The target is general transcription and DNA repair factor IIH subunit TFB5.

Target sequence: MVNVLKGVLVECDPAMKQFLLYLDETSALGKKFIIQDLDDTHVFILAEVVQILQERVGELMDQNSFPITQK

Starting minibinder sequence: SALAEIAREMLDAYFDEAARKSSYERKLRLIRRITEVIEMYIRMASPHARITLRRIRREAMREARRLERKVAAENQ

Backbone model:
């Protein structure tokens, strides 16, 4: 069985980028999810964690928007 | 190879996301960064994986050139 890697490009401000790096480094979502760090406003992440991030970050982001759209 | 799979998926994800972006300049900045990352993967890859990575890099560079023309036209 071949596992096909699926990823999503996420655009975020630099502060949100640092928070995502923190979540990944600490395995706060239960696993590593950043496939490739691109720049201070872009990161390539596992598609399967997008909804989890929306829920977890959305609760923390009620004060500031996090531009993850549902896909 | 893992690096080639990542590069393939990253470029595919760029095209999916780029369809939602209207700014040629933002797309150009992003594809240039992706190209730089692919170049890094080529330096790290096994000889076998480099063949595939160079093909993927060529695709990324073609997109960058297309966008450069669009940006230049907008700035006329």
């Amino acid at each position: 069985m071949v596992n096909v890697l699926k990823g999503v490009l996420v655009e975020c401000d630099p502060a949100m980028k640092q928070f995502l790096l923190y979540l990944d480094e600490t395995s706060a979502l239960g696993k590593k999810f950043i496939i490739q760090d691109l720049d201070d406003t872009h990161v390539f992440i596992l598609a399967e964690v997008v909804q989890i991030l929306q829920e977890r970050v959305g609760e923390l982001m009620d004060q500031n928007s996090f531009p993850i759209t549902q896909k | 190879s893992a690096l080639a799979e990542i590069a393939r998926e990253m470029l595919d994800a760029y095209f999916d996301e780029a369809a939602r972006k209207s700014s040629y300049e933002r797309k150009l900045r992003l594809i240039r960064r992706i190209t730089e990352v692919i170049e890094m993967y080529i330096r790290m890859a096994s000889p076998h994986a480099r063949i595939t990575l160079r093909r993927i890099r060529r695709e990324a560079m073609r997109e960058a050139r297309r966008l450069e023309r669009k940006v230049a036209a907008e700035n006329q």

All structures and changes in binding described here are computed predictions, not laboratory measurements.

The first step is Met10Phe + Tyr41Gln, and all told, this variant is predicted to bind the target far more weakly than the start. In the starting binder, Met10 on helix 1 rests against the target's Gln36 and Phe44, while Tyr41 on helix 2 hydrogen-bonds to that same Gln36. The variant cannot be placed reliably on the target, so its contacts are unknown, and neither swap can be blamed alone. The start remains the template, the best design so far and the one on which the next step is built.

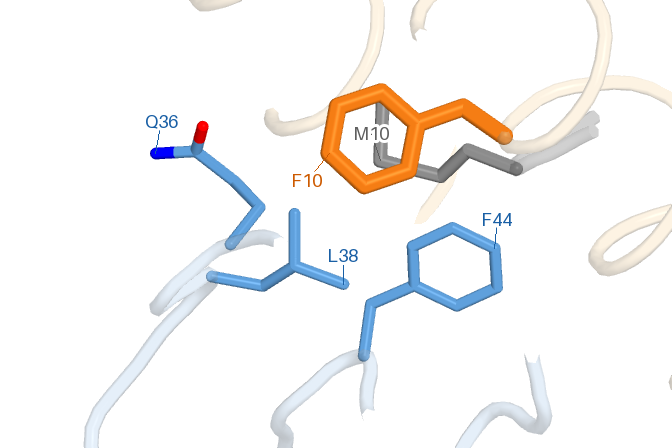
Met10Phe, with the binder's old side chain in gray, the new one in orange, and the target's Gln36, Leu38 and Phe44 in blue. Throughout, dashed lines are the polar contacts of just the one model drawn; some don't hold up in repeat predictions, and the text doesn't count them.

Under Glu5Ser + Glu9Gln, predicted binding to the target is improved. The binder's Glu5 has no steady partner, whereas Ser5 brushes the target's Val4 and Leu5. Binder Glu9 lies against target Lys6 and Phe44; Gln9 keeps the Phe44 contact and hydrogen-bonds to the backbone of target Leu5 and Gly7. An amide can donate hydrogen bonds as well as accept them, which may suit this backbone better than a carboxylate, though the two swaps are not tested apart. Elsewhere, binder Ile6 takes over from Ala13 in touching target Phe44, and binder Glu17 gains a hydrogen bond to target His42. Both swaps enter the template.

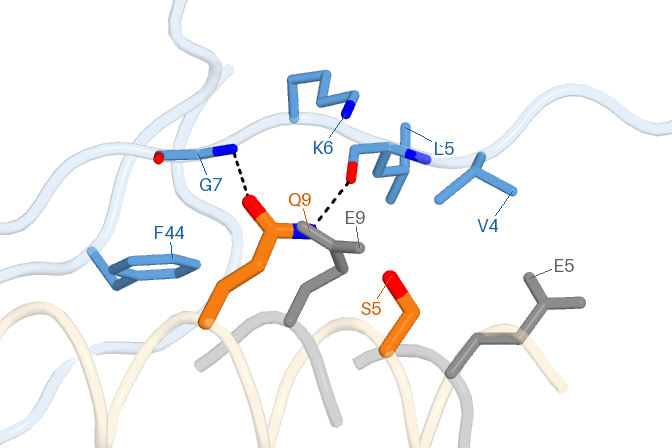
Glu5Ser + Glu9Gln, shown with the target's Val4, Leu5, Lys6, Gly7 and Phe44.

Lys21Arg renders the binder neither more nor less potent in its modelled binding. Lys21, in a loop of the binder, forms a salt bridge with the target's Glu11. Arg21 keeps the positive charge but settles on no target residue. Since the bridge goes at no evident cost, it probably contributes little, as is common for charge pairs exposed to water. The template keeps Lys21.

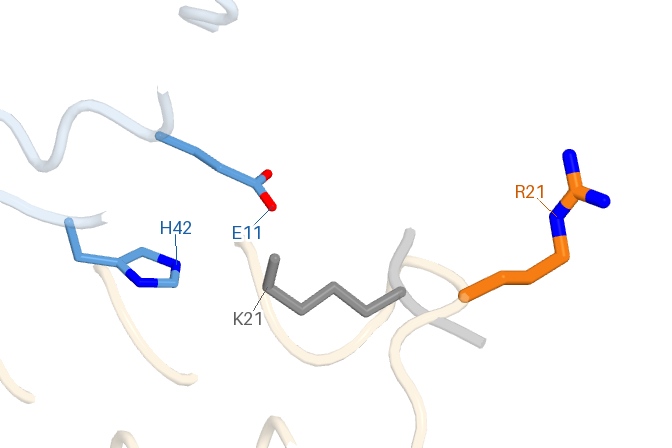
Lys21Arg, shown with the target's Glu11 and His42.

The Ile6Trp + Leu30Asn variant is expected to bind much more weakly than the template. Binder Ile6 sits against the target's Ile35 and Phe44, and binder Leu30, on helix 2, against its Leu38 and His42. No dependable arrangement of the complex emerges after the swaps. A bulky indole may crowd the first site, or a polar amide may be a poor substitute for leucine at the second. Neither swap is kept.

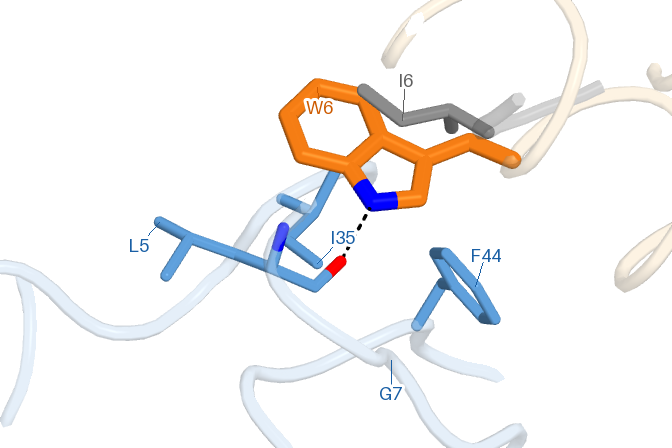
Ile6Trp, with target residues Leu5, Gly7, Ile35 and Phe44.

Computed binding under Glu17Pro + Arg20Glu is preserved. On binder helix 1, Glu17 touches the target's Leu9 and hydrogen-bonds to His42, but also lies against the like-charged target Glu11. Pro17 gives up these contacts. Meanwhile binder position 20, which as arginine only grazes target Ser65, as glutamate acquires both the His42 hydrogen bond and the closeness to Glu11. One glutamate seems to stand in for the other, which could explain the even result. The template is unchanged.

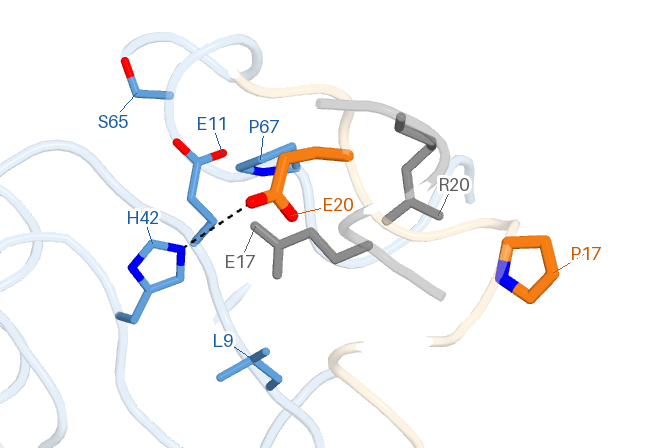
Glu17Pro + Arg20Glu, with target residues Leu9, Glu11, His42 and Ser65.

Ile34Tyr is predicted to make the binder less potent at binding the target. Ile34, on binder helix 2, leans on the target's Leu38, and Tyr34 does the same, so the contacts do not explain the loss. The longer, hydroxyl-bearing ring may simply fit the space less well. Ile34 stays.

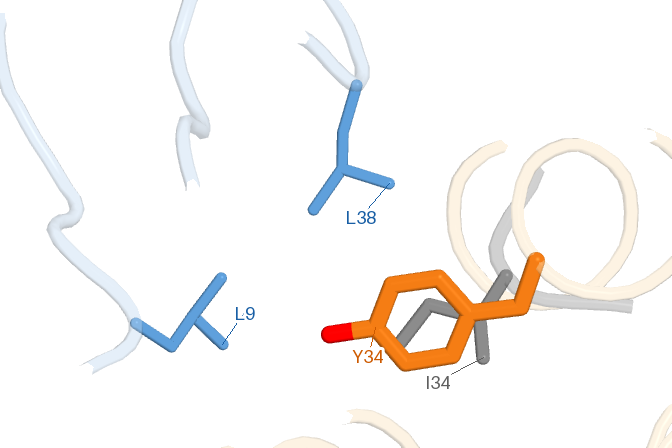
Ile34Tyr, beside the target's Leu9 and Leu38.

All told, the Val37Ala variant binds the target more strongly in the prediction. This helix 2 position of the binder meets the target's Gln36 both before and after the swap, so no new contact accounts for the gain. Alanine favors a helix more than the beta-branched valine does, and its smaller size may let the helix settle more comfortably over Gln36. Ala37 joins the template.

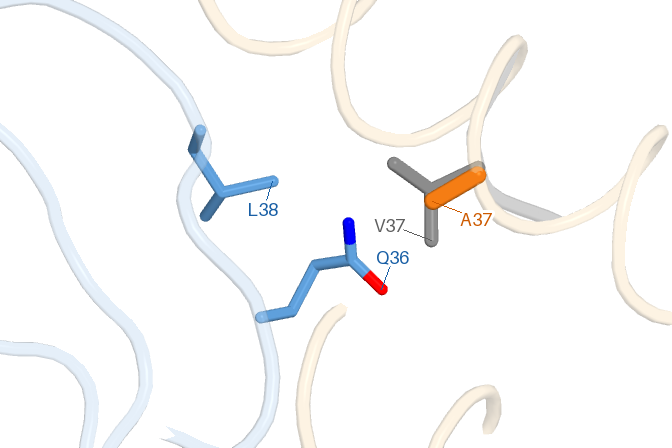
Val37Ala, beside the target's Gln36 and Leu38.

With Met10Phe on its own, modelled binding is severely impaired. The binder's Met10 fits against target Gln36 and Phe44, while the Phe10 variant has no trustworthy bound structure. Both side chains are hydrophobic, so shape is the likely issue: methionine can bend into a space that a rigid ring cannot. This swap could be enough to explain the first step, although that does not show Tyr41Gln to be harmless. The template retains Met10.

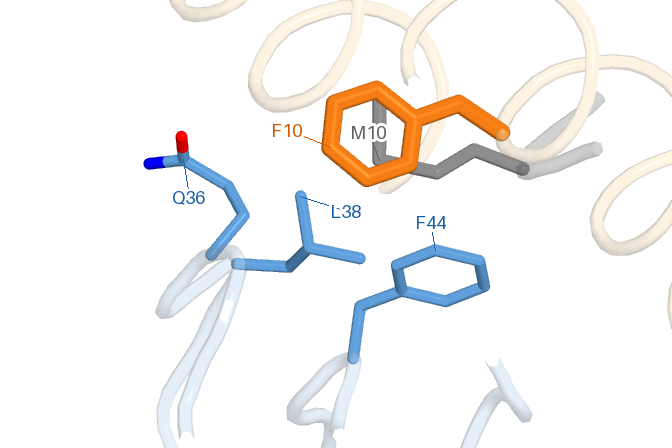
Met10Phe as a single swap, with the target's Gln36, Leu38 and Phe44.

Ala13Ser + Leu30Ser leaves the binder far less potent in its predicted binding. In the template, Ala13 on helix 1 touches the target's Leu9, and Leu30 covers the target's Leu38 and His42. The variant's position on the target is too uncertain to read contacts from. Both swaps put a hydroxyl where a nonpolar side chain meets the target, and the one at position 30 also removes considerable bulk, but this step alone cannot separate them. Both are set aside.

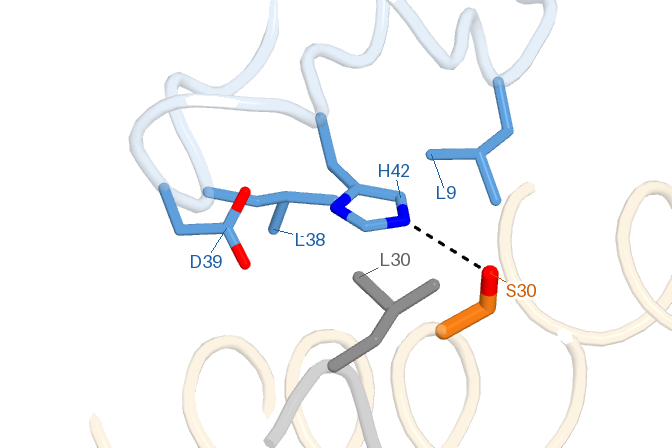
Leu30Ser, shown with the target's Leu9, Leu38, Asp39 and His42.

The Gln9Phe variant is computed to bind the target far more weakly. Binder Gln9 hydrogen-bonds to the backbone of target Leu5 and Gly7 while resting on Phe44, and with Phe9 no reliable complex is found. A phenyl ring cannot make those bonds and may cover backbone groups without giving them a partner. The earlier Glu9 lacks the bonds too yet still docks, so the ring's bulk or nonpolar character probably adds to the damage. Gln9 stays.

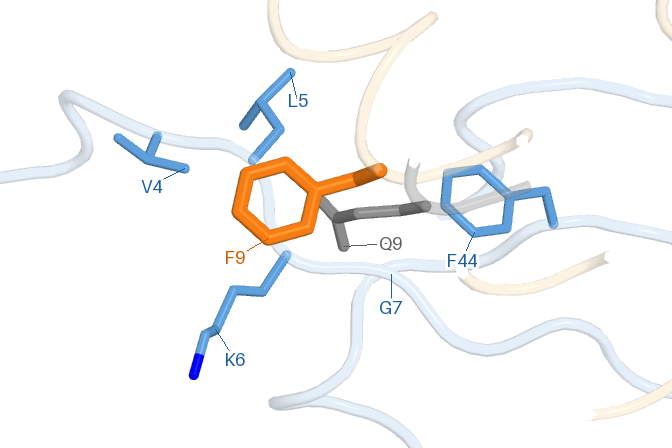
Gln9Phe, shown with the target's Leu5, Lys6, Gly7 and Phe44.

Under Glu17Trp, binding is predicted to improve. The binder's Glu17 touches target Leu9 but holds a negative charge near target Glu11. Trp17 spreads across the target's Leu9, Glu11 and His42 and hydrogen-bonds to Glu11. The gain plausibly comes from trading a repulsion for a broad ring whose NH can donate to a carboxylate. Binder Arg26 also regains the salt bridge to Glu11 that it makes in the starting design, while binder Ala13 eases away from Leu9. Trp17 is carried forward.

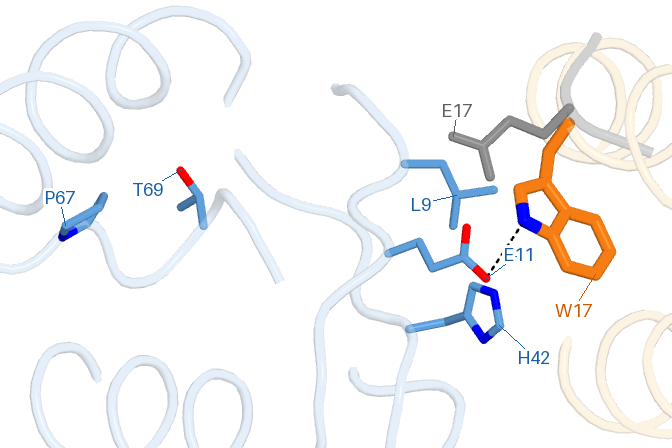
Glu17Trp, with target residues Leu9, Glu11 and His42.

Ile6Arg + Met40Tyr lowers the binder's expected potency against the target. Binder Ile6 nestles against target Leu5 and Ile35, whereas Arg6 keeps only Ile35. On binder helix 2, Met40 just reaches target Gln36, and Tyr40 makes no lasting contact. A charged side chain in a hydrophobic patch is a reasonable suspect, but the two effects are not separated. The template takes neither swap.

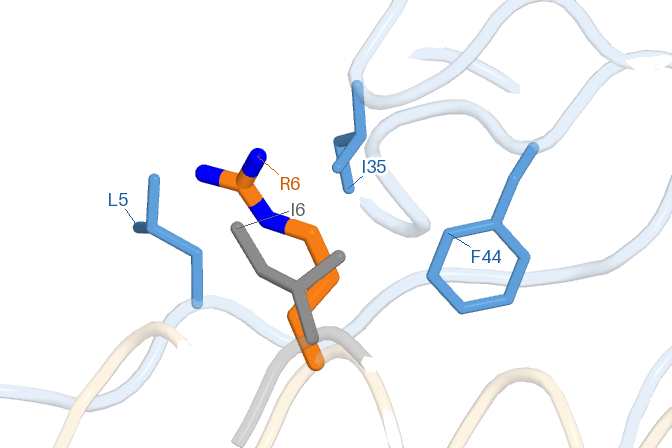
Ile6Arg, with target residues Leu5, Ile35 and Phe44.

On balance, the Arg26Tyr + Arg29Ala variant is modelled to bind no differently. Arg26, on binder helix 2, has its salt bridge to target Glu11, while Tyr26 lies against the target's Glu11 and His42 and hydrogen-bonds to both. Binder Arg29 only skims target Asp39, and Ala29 loses that touch. Position 26 apparently can do without a positive charge when other contacts replace it, unless the two swaps offset each other. Both arginines remain in the template.

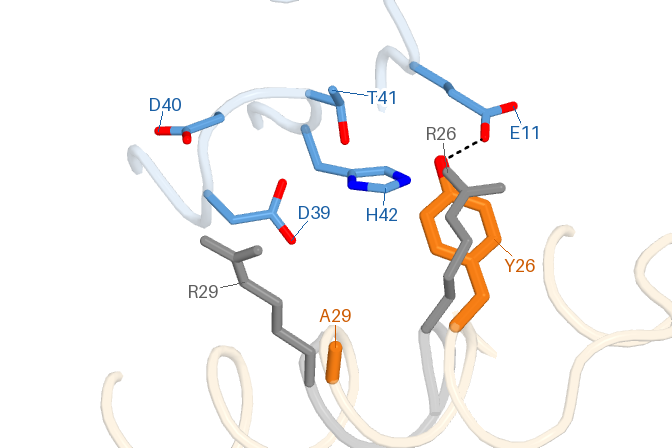
Arg26Tyr + Arg29Ala, near the target's Glu11, Asp39 and His42.

Predicted binding under Tyr14Ile is greatly impaired. On binder helix 1, old and new side chains alike make only glancing contact with target Leu9. Binder Ala13 moves onto Leu9, and binder Lys21 loses its bridge to target Glu11, but Lys21Arg loses that bridge without penalty. The contacts therefore do not explain so large a drop. Tyrosine may instead support the binder's own fold or position its neighbors. Tyr14 is retained.

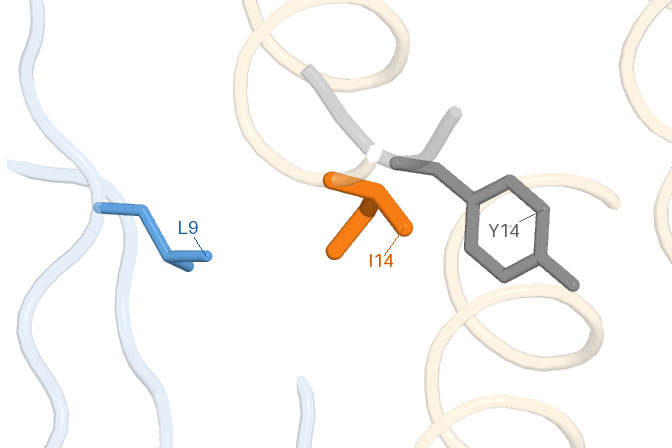
Tyr14Ile, near the target's Leu9.

Ile6Val + Leu30Ala renders the binder much less potent in its computed binding. Binder Val6 keeps the contacts of Ile6 with target Leu5 and Ile35. Binder Leu30 presses on target Leu38 and His42, but Ala30 loses Leu38 and scarcely reaches Leu9 and His42. Helix 1 shifts its contacts too: Gln9 leans on target Leu5 but loses its bond to Gly7, Ala13 meets target Val8 and Phe44, and Trp17 loses target His42 and its bond to Glu11. A gap at position 30 may unsettle the whole interface, though Val6 could contribute. Neither swap is adopted.

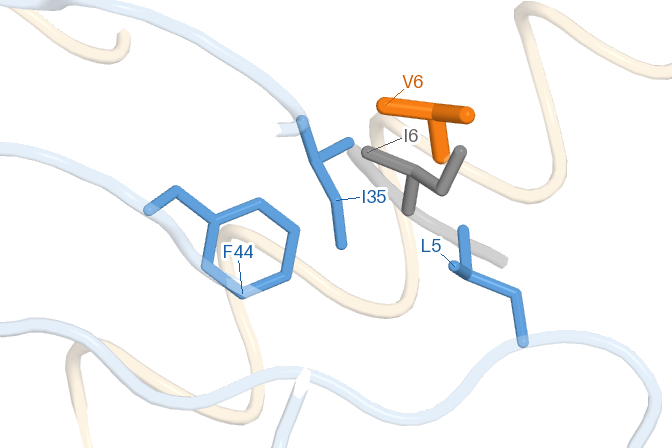
Ile6Val, beside the target's Leu5, Ile35 and Phe44.

All told, the Ser5Asp variant is predicted to bind about as well as the template. Binder Ser5 lightly touches the target's Val4 and Leu5, and Asp5 brushes only Val4. The position seems to lie at the rim, where a negative charge is tolerated. That hints that the earlier gain from Glu5Ser + Glu9Gln owes more to position 9, without proving it. Ser5 stays.

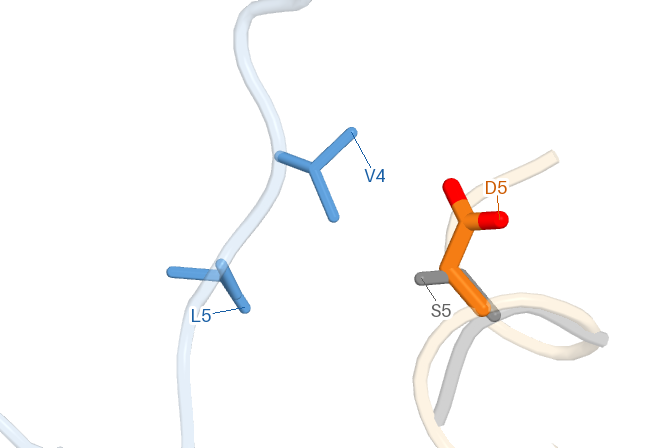
Ser5Asp, beside the target's Val4 and Leu5.

With Ala13Ser alone, modelled binding is preserved. In this template the binder's Ala13 is only just in reach of target Leu9 and Phe44, and Ser13 sits more closely against Leu9. A small polar side chain appears acceptable here, which points to Leu30Ser as the likelier cause of the loss under Ala13Ser + Leu30Ser, although the template has changed since. Ala13 is kept.

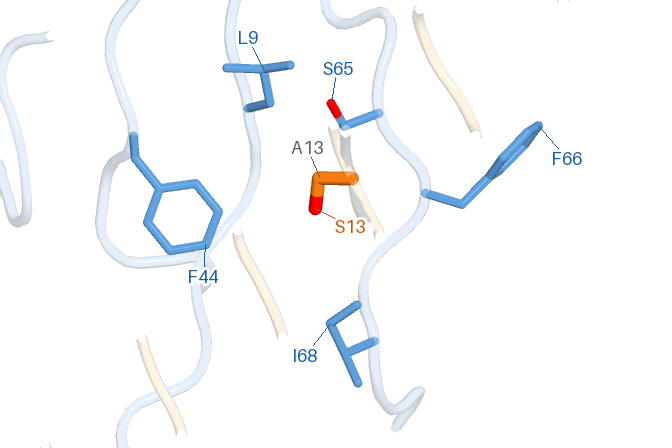
Ala13Ser, with the old binder laid onto the new pose, near the target's Leu9, Phe44, Ser65, Phe66 and Ile68.

Tyr41Met is expected to make the binder less potent at binding the target. The binder's Tyr41 hydrogen-bonds to target Gln36, whereas Met41 makes only faint contact with it. Methionine has no hydroxyl to offer the glutamine's amide, so the lost bond is the likely cost. The template keeps Tyr41.

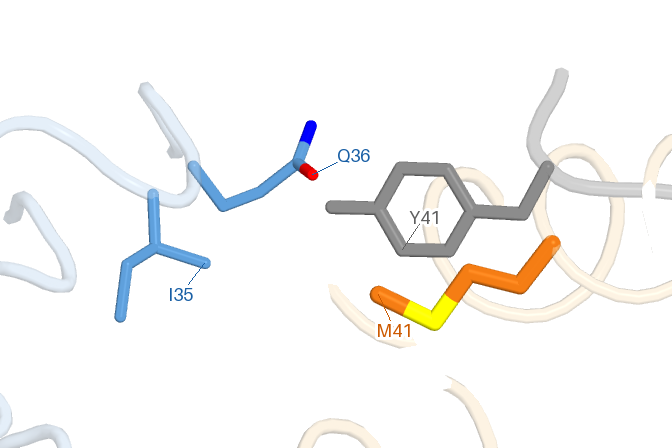
Tyr41Met, shown with the target's Ile35 and Gln36.

The best design of the series carries Glu5Ser + Glu9Gln + Glu17Trp + Val37Ala. It is predicted to bind far better than the start, and its interface is modelled with confidence.

Final sequence: SALASIARQMLDAYFDWAARKSSYERKLRLIRRITEAIEMYIRMASPHARITLRRIRREAMREARRLERKVAAENQ

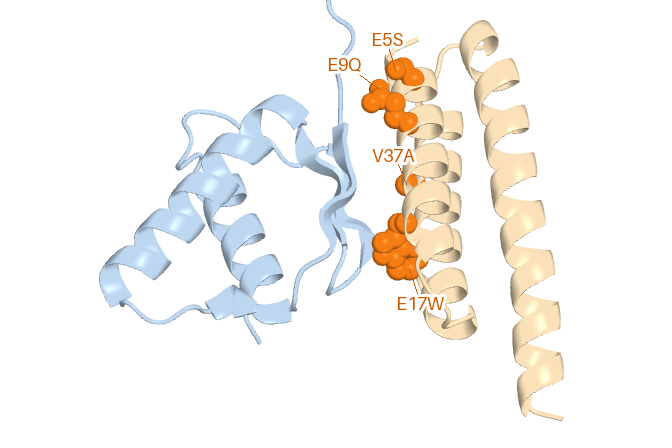
The whole final complex, with the target in pale blue, the binder in pale orange, and the side chains that differ from the start as orange spheres.

Against this target, the predictions favor two helices that lay closely fitted side chains across its strands. On binder helix 1, that means isoleucine at 6 against target Leu5 and Ile35, glutamine at 9 for the backbone of Leu5 and Gly7, flexible methionine at 10 against Gln36 and Phe44, and tryptophan at 17 over Leu9, Glu11 and His42. Binder Tyr14 is worth keeping despite its slight contact. On helix 2, the predictions favor Leu30 and Ile34 around target Leu38, with a small Ala37 and a hydrogen-bonding Tyr41 at target Gln36. Binder Arg33 bonds to the backbone of target Leu38, though no swap tests its worth.

Binder positions 5, 13, 21, 26 and 29 appear more forgiving, including the two that form salt bridges with target Glu11. The predictions argue against phenylalanine at 9 or 10, tyrosine at 34, isoleucine at 14 and methionine at 41. With the caution that paired swaps require, they also argue against a bulky or charged residue at 6 and a small or polar one at 30.